# Nanobody mutations against an Aeromonas caviae muramidase

The starting design is a 118-residue nanobody set against a mostly helical surface of the pesticin C-terminus-like muramidase from Aeromonas caviae. All structures and changes in binding described here are computed, not measured.

Target sequence: MGQQKQSTEELIRKYNAESSVDFESLPKEAQTVIASVEYQYGSLKVSTPALWEQVVNQEWQDAYENLLDFGDAYITRRRKEAEYLKGIL

Starting binder: QVQLVESGGGLVQAGGSLRLSCAASRSIDNFQEMGWYRQAPGKQRELVADILIAGITDYADSVKGRFTIARDNAKNTAYLQMNSLKPEDTAVYYCNADPGNSPDDPLWGQGTQVTVSS

Co-folded model of the target and the binder:
Amino acid sequence: MGQQKQSTEELIRKYNAESSVDFESLPKEAQTVIASVEYQYGSLKVSTPALWEQVVNQEWQDAYENLLDFGDAYITRRRKEAEYLKGIL
Amino acid sequence: QVQLVESGGGLVQAGGSLRLSCAASRSIDNFQEMGWYRQAPGKQRELVADILIAGITDYADSVKGRFTIARDNAKNTAYLQMNSLKPEDTAVYYCNADPGNSPDDPLWGQGTQVTVSS
Repeated sequence: MGQQKQSTEELIRKYNAESSVDFESLPKEAQTVIASVEYQYGSLKVSTPALWEQVVNQEWQDAYENLLDFGDAYITRRRKEAEYLKGIL
Repeated sequence: QVQLVESGGGLVQAGGSLRLSCAASRSIDNFQEMGWYRQAPGKQRELVADILIAGITDYADSVKGRFTIARDNAKNTAYLQMNSLKPEDTAVYYCNADPGNSPDDPLWGQGTQVTVSS
């Protein structure tokens, strides 16, 4: 099995277990931003629990604001993700 | 230990096209960002295009609409399609990759010359 496919499948399973909305039915922008942060930090639920709570509850405005003031060392990367997410607000 | 191998540079007339490639010497899935910077003589190195592993792209204003970045994550390779080239695009283009670790320096290629003649 490919590493990326296995990691993506795991993200989908984790998301669907806690959300009332299937991951693959989310807007493409939301899917992409969730995957982007998950790739860097692994488990969002463990590593970035506030963001995880926001995305499983489709709180996109809160997620956007969180990314703009995330508090990690990757401010530029978080800004790119936030601007991409902004397309669905 | 990981090296970036650039290809596709050269001499082209204005209005022409070039496609740059940048491949990591190993197949690793942990490159969060890949992209190109360029440096003309007497100028600072500037971002041209950047792509995150999830597909989010960023472009310098001067190349938007003319350049397209893409990446093949299975091959750890990024591509820069450069269309409608102008003499102002003449520079050394450097591939850059960031494996995502905060204290590590980004990886840089050795650079490839792109020269656009009138």

Numbering is sequential along each chain and follows no antibody scheme. The binder's Glu33 (CDR1), Asp50 (CDR2) and Asp98 (CDR3) form salt bridges with a basic patch made by the target's Arg77 and Lys80. CDR2 also supplies most of the packing, against target helices that include Ser36, Tyr39 and Tyr84. The CDR3 backbone hydrogen-bonds to the target's Tyr74, in a loop.

## Round 1: I56H and S102R

With I56H and S102R in place, the binder is predicted to fall far short of the starting design. Its Ile56 had rested against the target's Thr32, Val33, Lys80, Glu81 and Tyr84, while its Ser102 backbone bonded to Tyr74. The variant has no reliable placement. Polar histidine may fit that packing site poorly, or arginine may clash with the target's positive charge. Neither is kept.

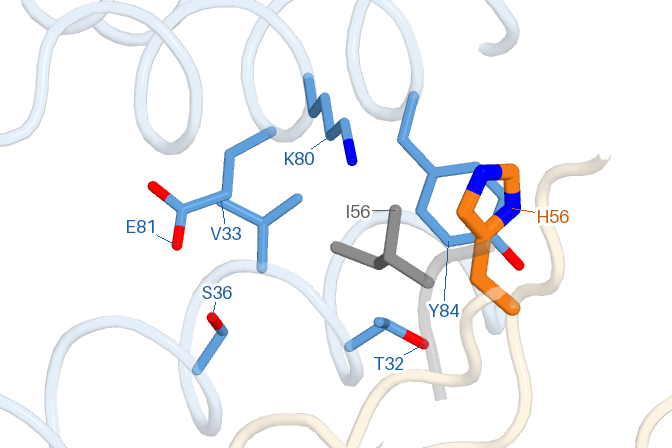
I56H beside target Thr32, Val33, Ser36, Lys80, Glu81 and Tyr84, with the old side chain gray, the new one orange and target residues blue. Each close-up shows one of several predicted models, with close polar atoms joined by dashes; the discussion ignores those that don't recur across predictions.

## Round 2: D58E

Provided D58E is present, the binder's hold is expected to tighten. Asp58 in CDR2 only touched the target's Lys80. Glutamate keeps that contact and adds a salt bridge to Arg79, probably through its extra reach. The binder's Leu52 also gains contact with Lys80, although its Gly100 loses a backbone bond to Tyr74. This variant becomes the running best.

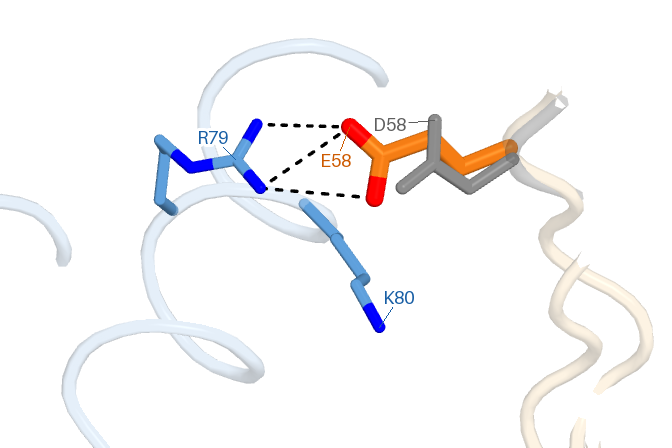
D58E with target Arg79 and Lys80.

## Round 3: E58Y and S102I

Under E58Y and S102I, the modelled interface becomes weaker. The binder's Tyr58 still lies against the target's Lys80, but its uncharged ring cannot keep the Arg79 salt bridge. In CDR3, Ile102 makes no lasting contact where serine's backbone bonded to the target's Tyr74. Either loss could contribute, and both mutations are dropped.

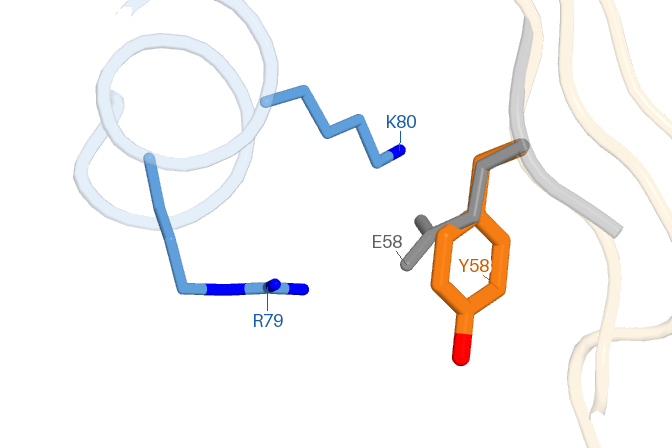
E58Y with target Arg79 and Lys80.

## Round 4: D50E and A54P

In the prediction, D50E with A54P severely compromises binding, leaving no dependable binding position. The binder's Asp50 had paired with the target's Lys80, and its Ala54 sat against Ser36 and Tyr39. Glutamate may misplace the charge, or proline may distort CDR2. The running best stands.

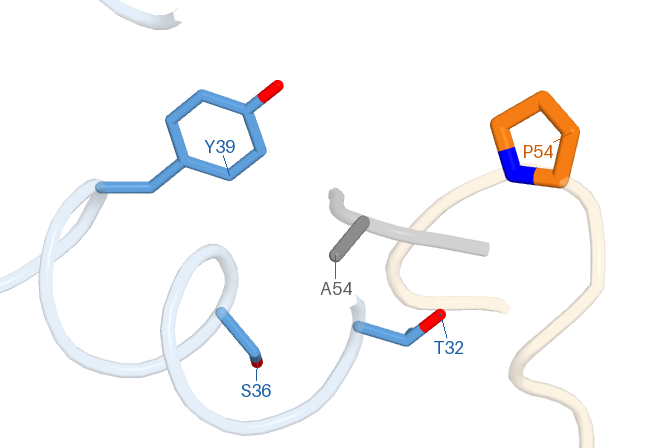
A54P laid onto the earlier design's pose, with target Thr32, Ser36 and Tyr39.

## Round 5: E58Y and D98G

The model suggests that E58Y and D98G leave affinity far lower than before. They remove the acids that paired with the target's Arg79 and Arg77, respectively, and no convincing complex emerges. The drop exceeds that of round 3, which also includes E58Y. This points toward the binder's Asp98 without isolating it. Both are discarded.

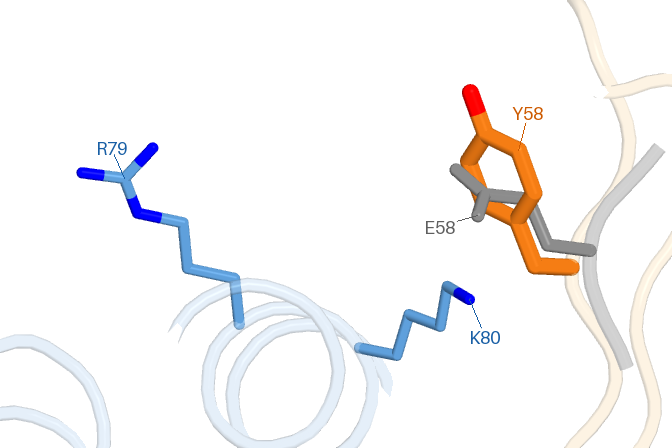
E58Y with target Arg79 and Lys80.

## Round 6: I53W and E58W

With I53W and E58W in place, the binder is predicted to roughly match the running best. Its Trp53 meets the target's Tyr39 as isoleucine did, while Trp58 keeps the Lys80 contact but forfeits the Arg79 salt bridge.

The binder's Asn30 and Gln32 gain contacts with Tyr39, and its Leu52 with Glu81. Meanwhile, Gln32 leaves Arg77 and Ala54 leaves Tyr39. Gains and losses may cancel, and the pair is not adopted.

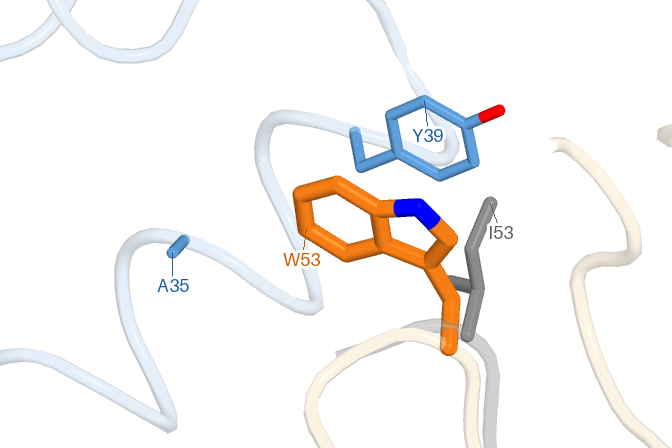
I53W with target Ala35 and Tyr39.

## Round 7: L52I and S102G

Provided L52I and S102G are present, the predicted hold loosens sharply, and the binder's placement becomes uncertain. Its Leu52 had nestled against the target's Arg77 and Lys80, where isoleucine's earlier branching may fit badly. Glycine may instead loosen the CDR3 backbone that bonded to the target's Tyr74. Neither carries forward.

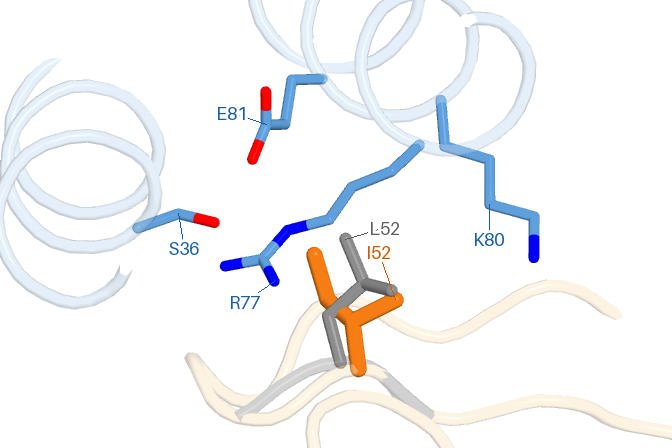
L52I with target Ser36, Arg77, Lys80 and Glu81.

## Round 8: I53R

Under I53R, the computed interface becomes stronger. Both side chains at this CDR2 position lie against the target's Tyr39, so the contacts do not explain the gain. Arginine can form a cation–π interaction with an aromatic ring, which is one possible reason. I53R joins D58E in the running best.

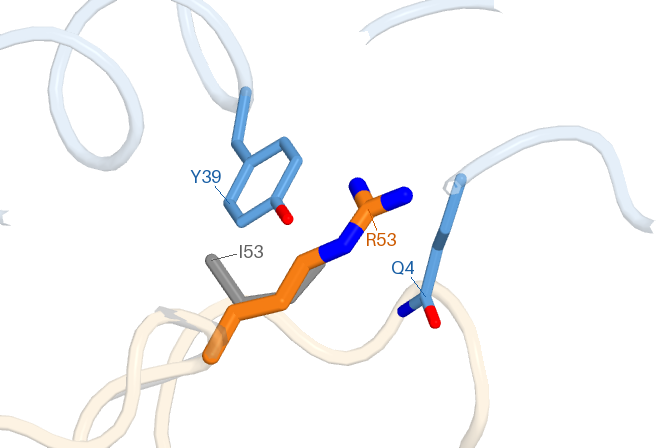
I53R with target Gln4 and Tyr39.

## Round 9: L52Y

By the prediction, L52Y alone greatly compromises binding, and no trustworthy arrangement is found. The binder's Leu52 had fitted against the target's Arg77 and Lys80. A larger, rigid ring probably crowds these residues and the salt bridges they make. Leucine stays.

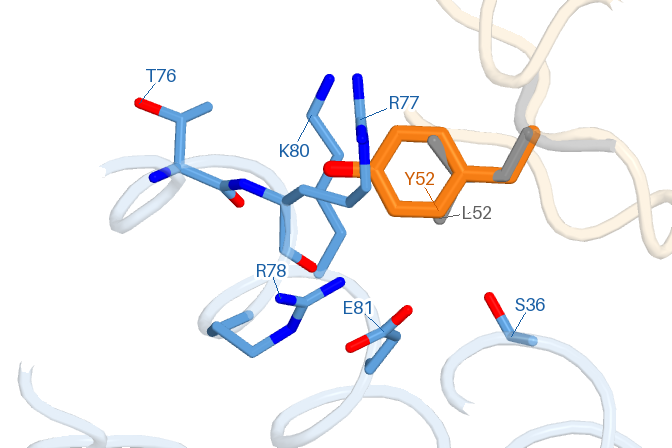
L52Y laid onto the earlier design's pose, with target Ser36, Thr76, Arg77, Arg78, Lys80 and Glu81.

## Round 10: D29K

The model suggests that D29K leaves affinity about where it was. Asp29 in CDR1 initially made a backbone bond to the target's Tyr39, but by now only grazes Gln4. Lysine likewise just brushes the target's Met1, Gln3 and Gln4. Charge seems to matter little at this edge, and the mutation is not kept.

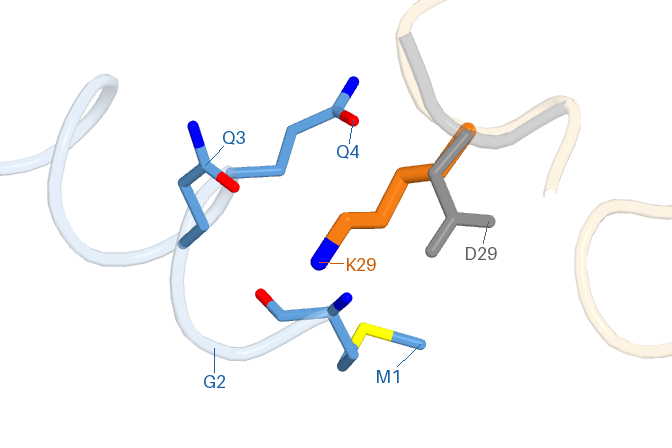
D29K with target Met1, Gly2, Gln3 and Gln4.

## Round 11: D50V

With D50V in place, the binder is predicted to underperform the running best by a wide margin. Valine touches the target's Lys80 but cannot replace aspartate's salt bridge, and the binder's Glu33 loses its own bridge to that lysine. A positive charge left without partners probably accounts for the drop. Asp50 is retained.

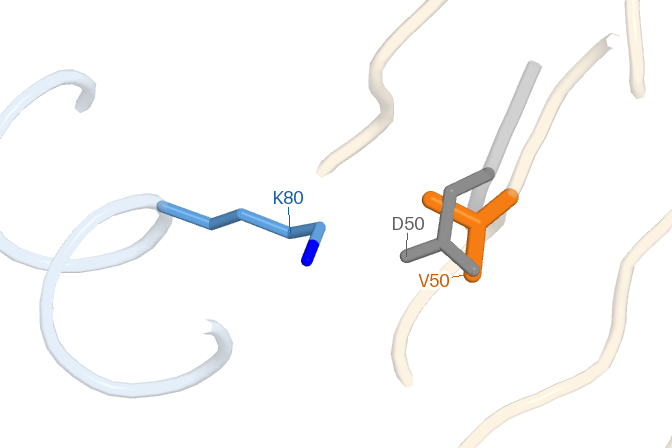
D50V with target Lys80.

## Round 12: Q32L and N101S

Provided Q32L and N101S are present, the hold is expected to tighten. Gln32 in CDR1 had hydrogen-bonded to the backbone of the target's Tyr39 and touched Gln40 and Arg77. Leucine trades that bond for nonpolar packing on Tyr39 and keeps the other contacts. CDR3 position 101 has no stable target contact before or after. Leu32 is the likelier contributor, though it is not tested alone. Both enter the running best.

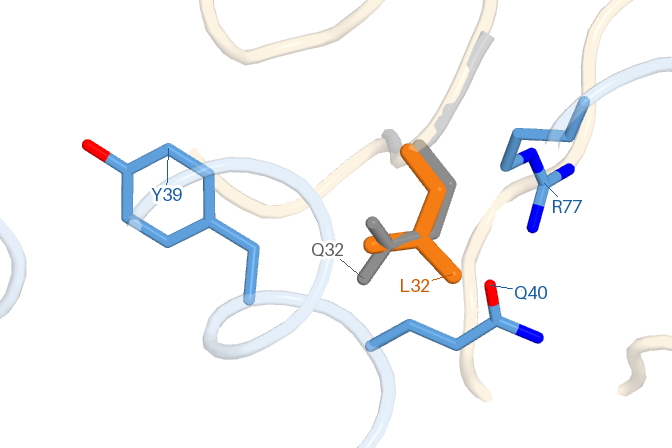
Q32L with target Tyr39, Gln40 and Arg77.

## Round 13: L32I and D104I

Under L32I and D104I, the predicted interface becomes weaker. The binder's Ile32 meets the same target residues as leucine (Tyr39, Gln40 and Arg77), and CDR3 position 104 still makes no sustained contact. The binder's Leu52 does slip off the target's Lys80. Altered shape or the lost negative charge could be responsible, and neither mutation is kept.

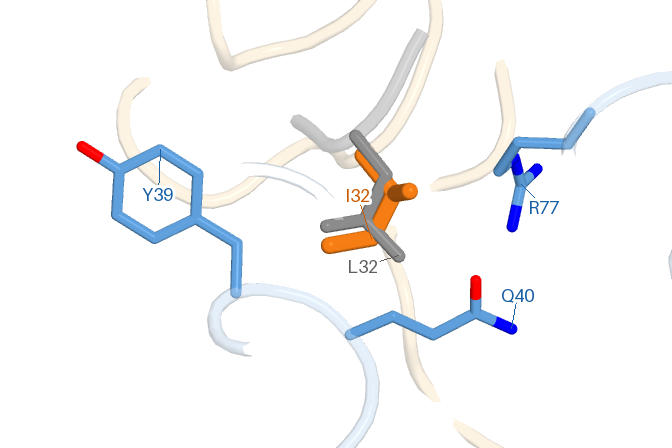
L32I with target Tyr39, Gln40 and Arg77.

## Round 14: D50V

Applied to the updated running best, D50V is again predicted to compromise binding heavily. Valine merely rests on the target's Lys80, which loses its salt bridges from binder positions 50 and 33. The gain from round 12 does not appear to compensate, so aspartate remains.

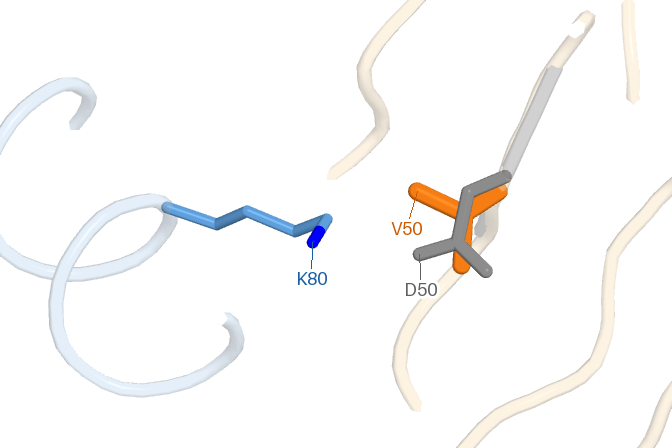
D50V with target Lys80.

## Round 15: E33G

The model suggests that E33G leaves affinity far lower, with no credible binding geometry. The binder's Glu33 had bridged the target's Arg77 and Lys80. Glycine removes that shared charge partner and may also make CDR1 more flexible. The mutation is rejected.

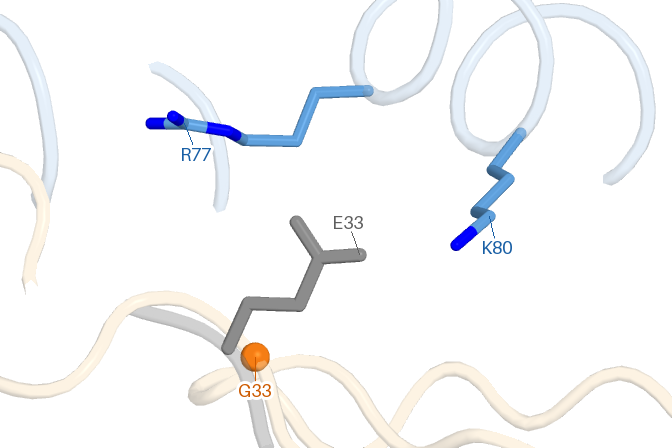
E33G with target Arg77 and Lys80.

## Round 16: I56V

With I56V in place, the binder is predicted to underperform the running best. Its Ile56 had contacted the target's Thr32, Glu81 and Tyr84. Valine keeps Tyr84 and touches Lys80, but loses Thr32 and Glu81. One carbon shorter, it probably fills the site less completely. Isoleucine stays.

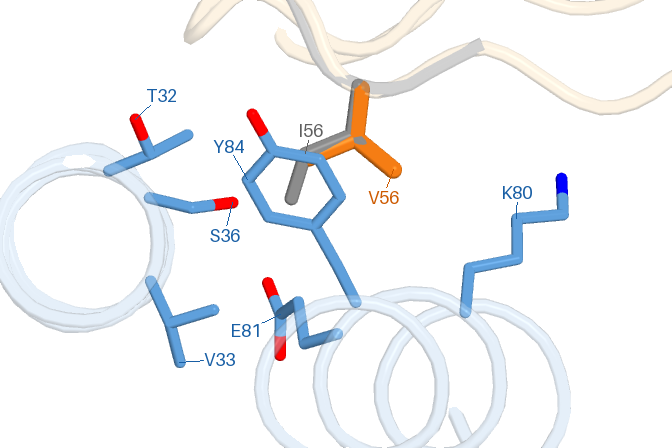
I56V with target Thr32, Val33, Ser36, Lys80, Glu81 and Tyr84.

## The best design

The best design comes from round 12 and carries Q32L, I53R, D58E and N101S. Its interface is modelled with confidence, and its predicted binding is far better than that of the start.

Final binder: QVQLVESGGGLVQAGGSLRLSCAASRSIDNFLEMGWYRQAPGKQRELVADILRAGITEYADSVKGRFTIARDNAKNTAYLQMNSLKPEDTAVYYCNADPGSSPDDPLWGQGTQVTVSS

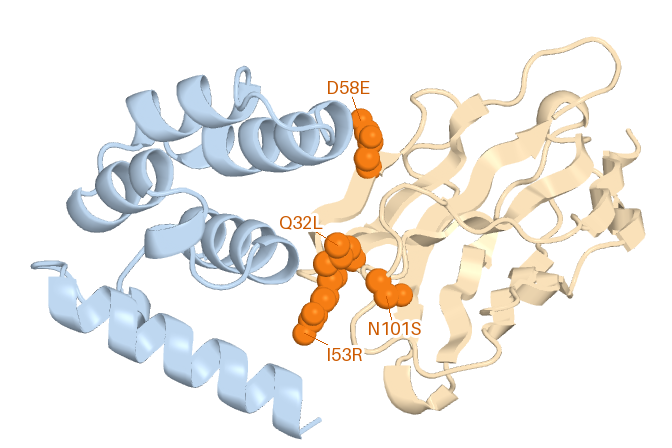
The final complex, with the target pale blue, the binder pale orange and side chains that differ from the start as orange spheres.

## What this target wants

The predictions favor acidic side chains facing the target's Arg77, Arg79 and Lys80. The binder's Glu33 and Asp50 have the clearest support, since each is costly to remove alone. Its Glu58 reaches Arg79 where aspartate does not, and its Asp98 pairs with Arg77, though Asp98 is only tested alongside another mutation.

Around these charges, the predictions favor closely fitted aliphatic residues: Leu52 against the target's Arg77 and Lys80, and Ile56 against Thr32, Glu81 and Tyr84. The target's Tyr39 is best served by the binder's Arg53 and probably Leu32, with a small Ala54 alongside. Binder position 29 tolerates a charge reversal.

The changes to avoid are removing the binder's acid at 33 or 50, placing a bulky ring at 52, and shortening the side chain at 56.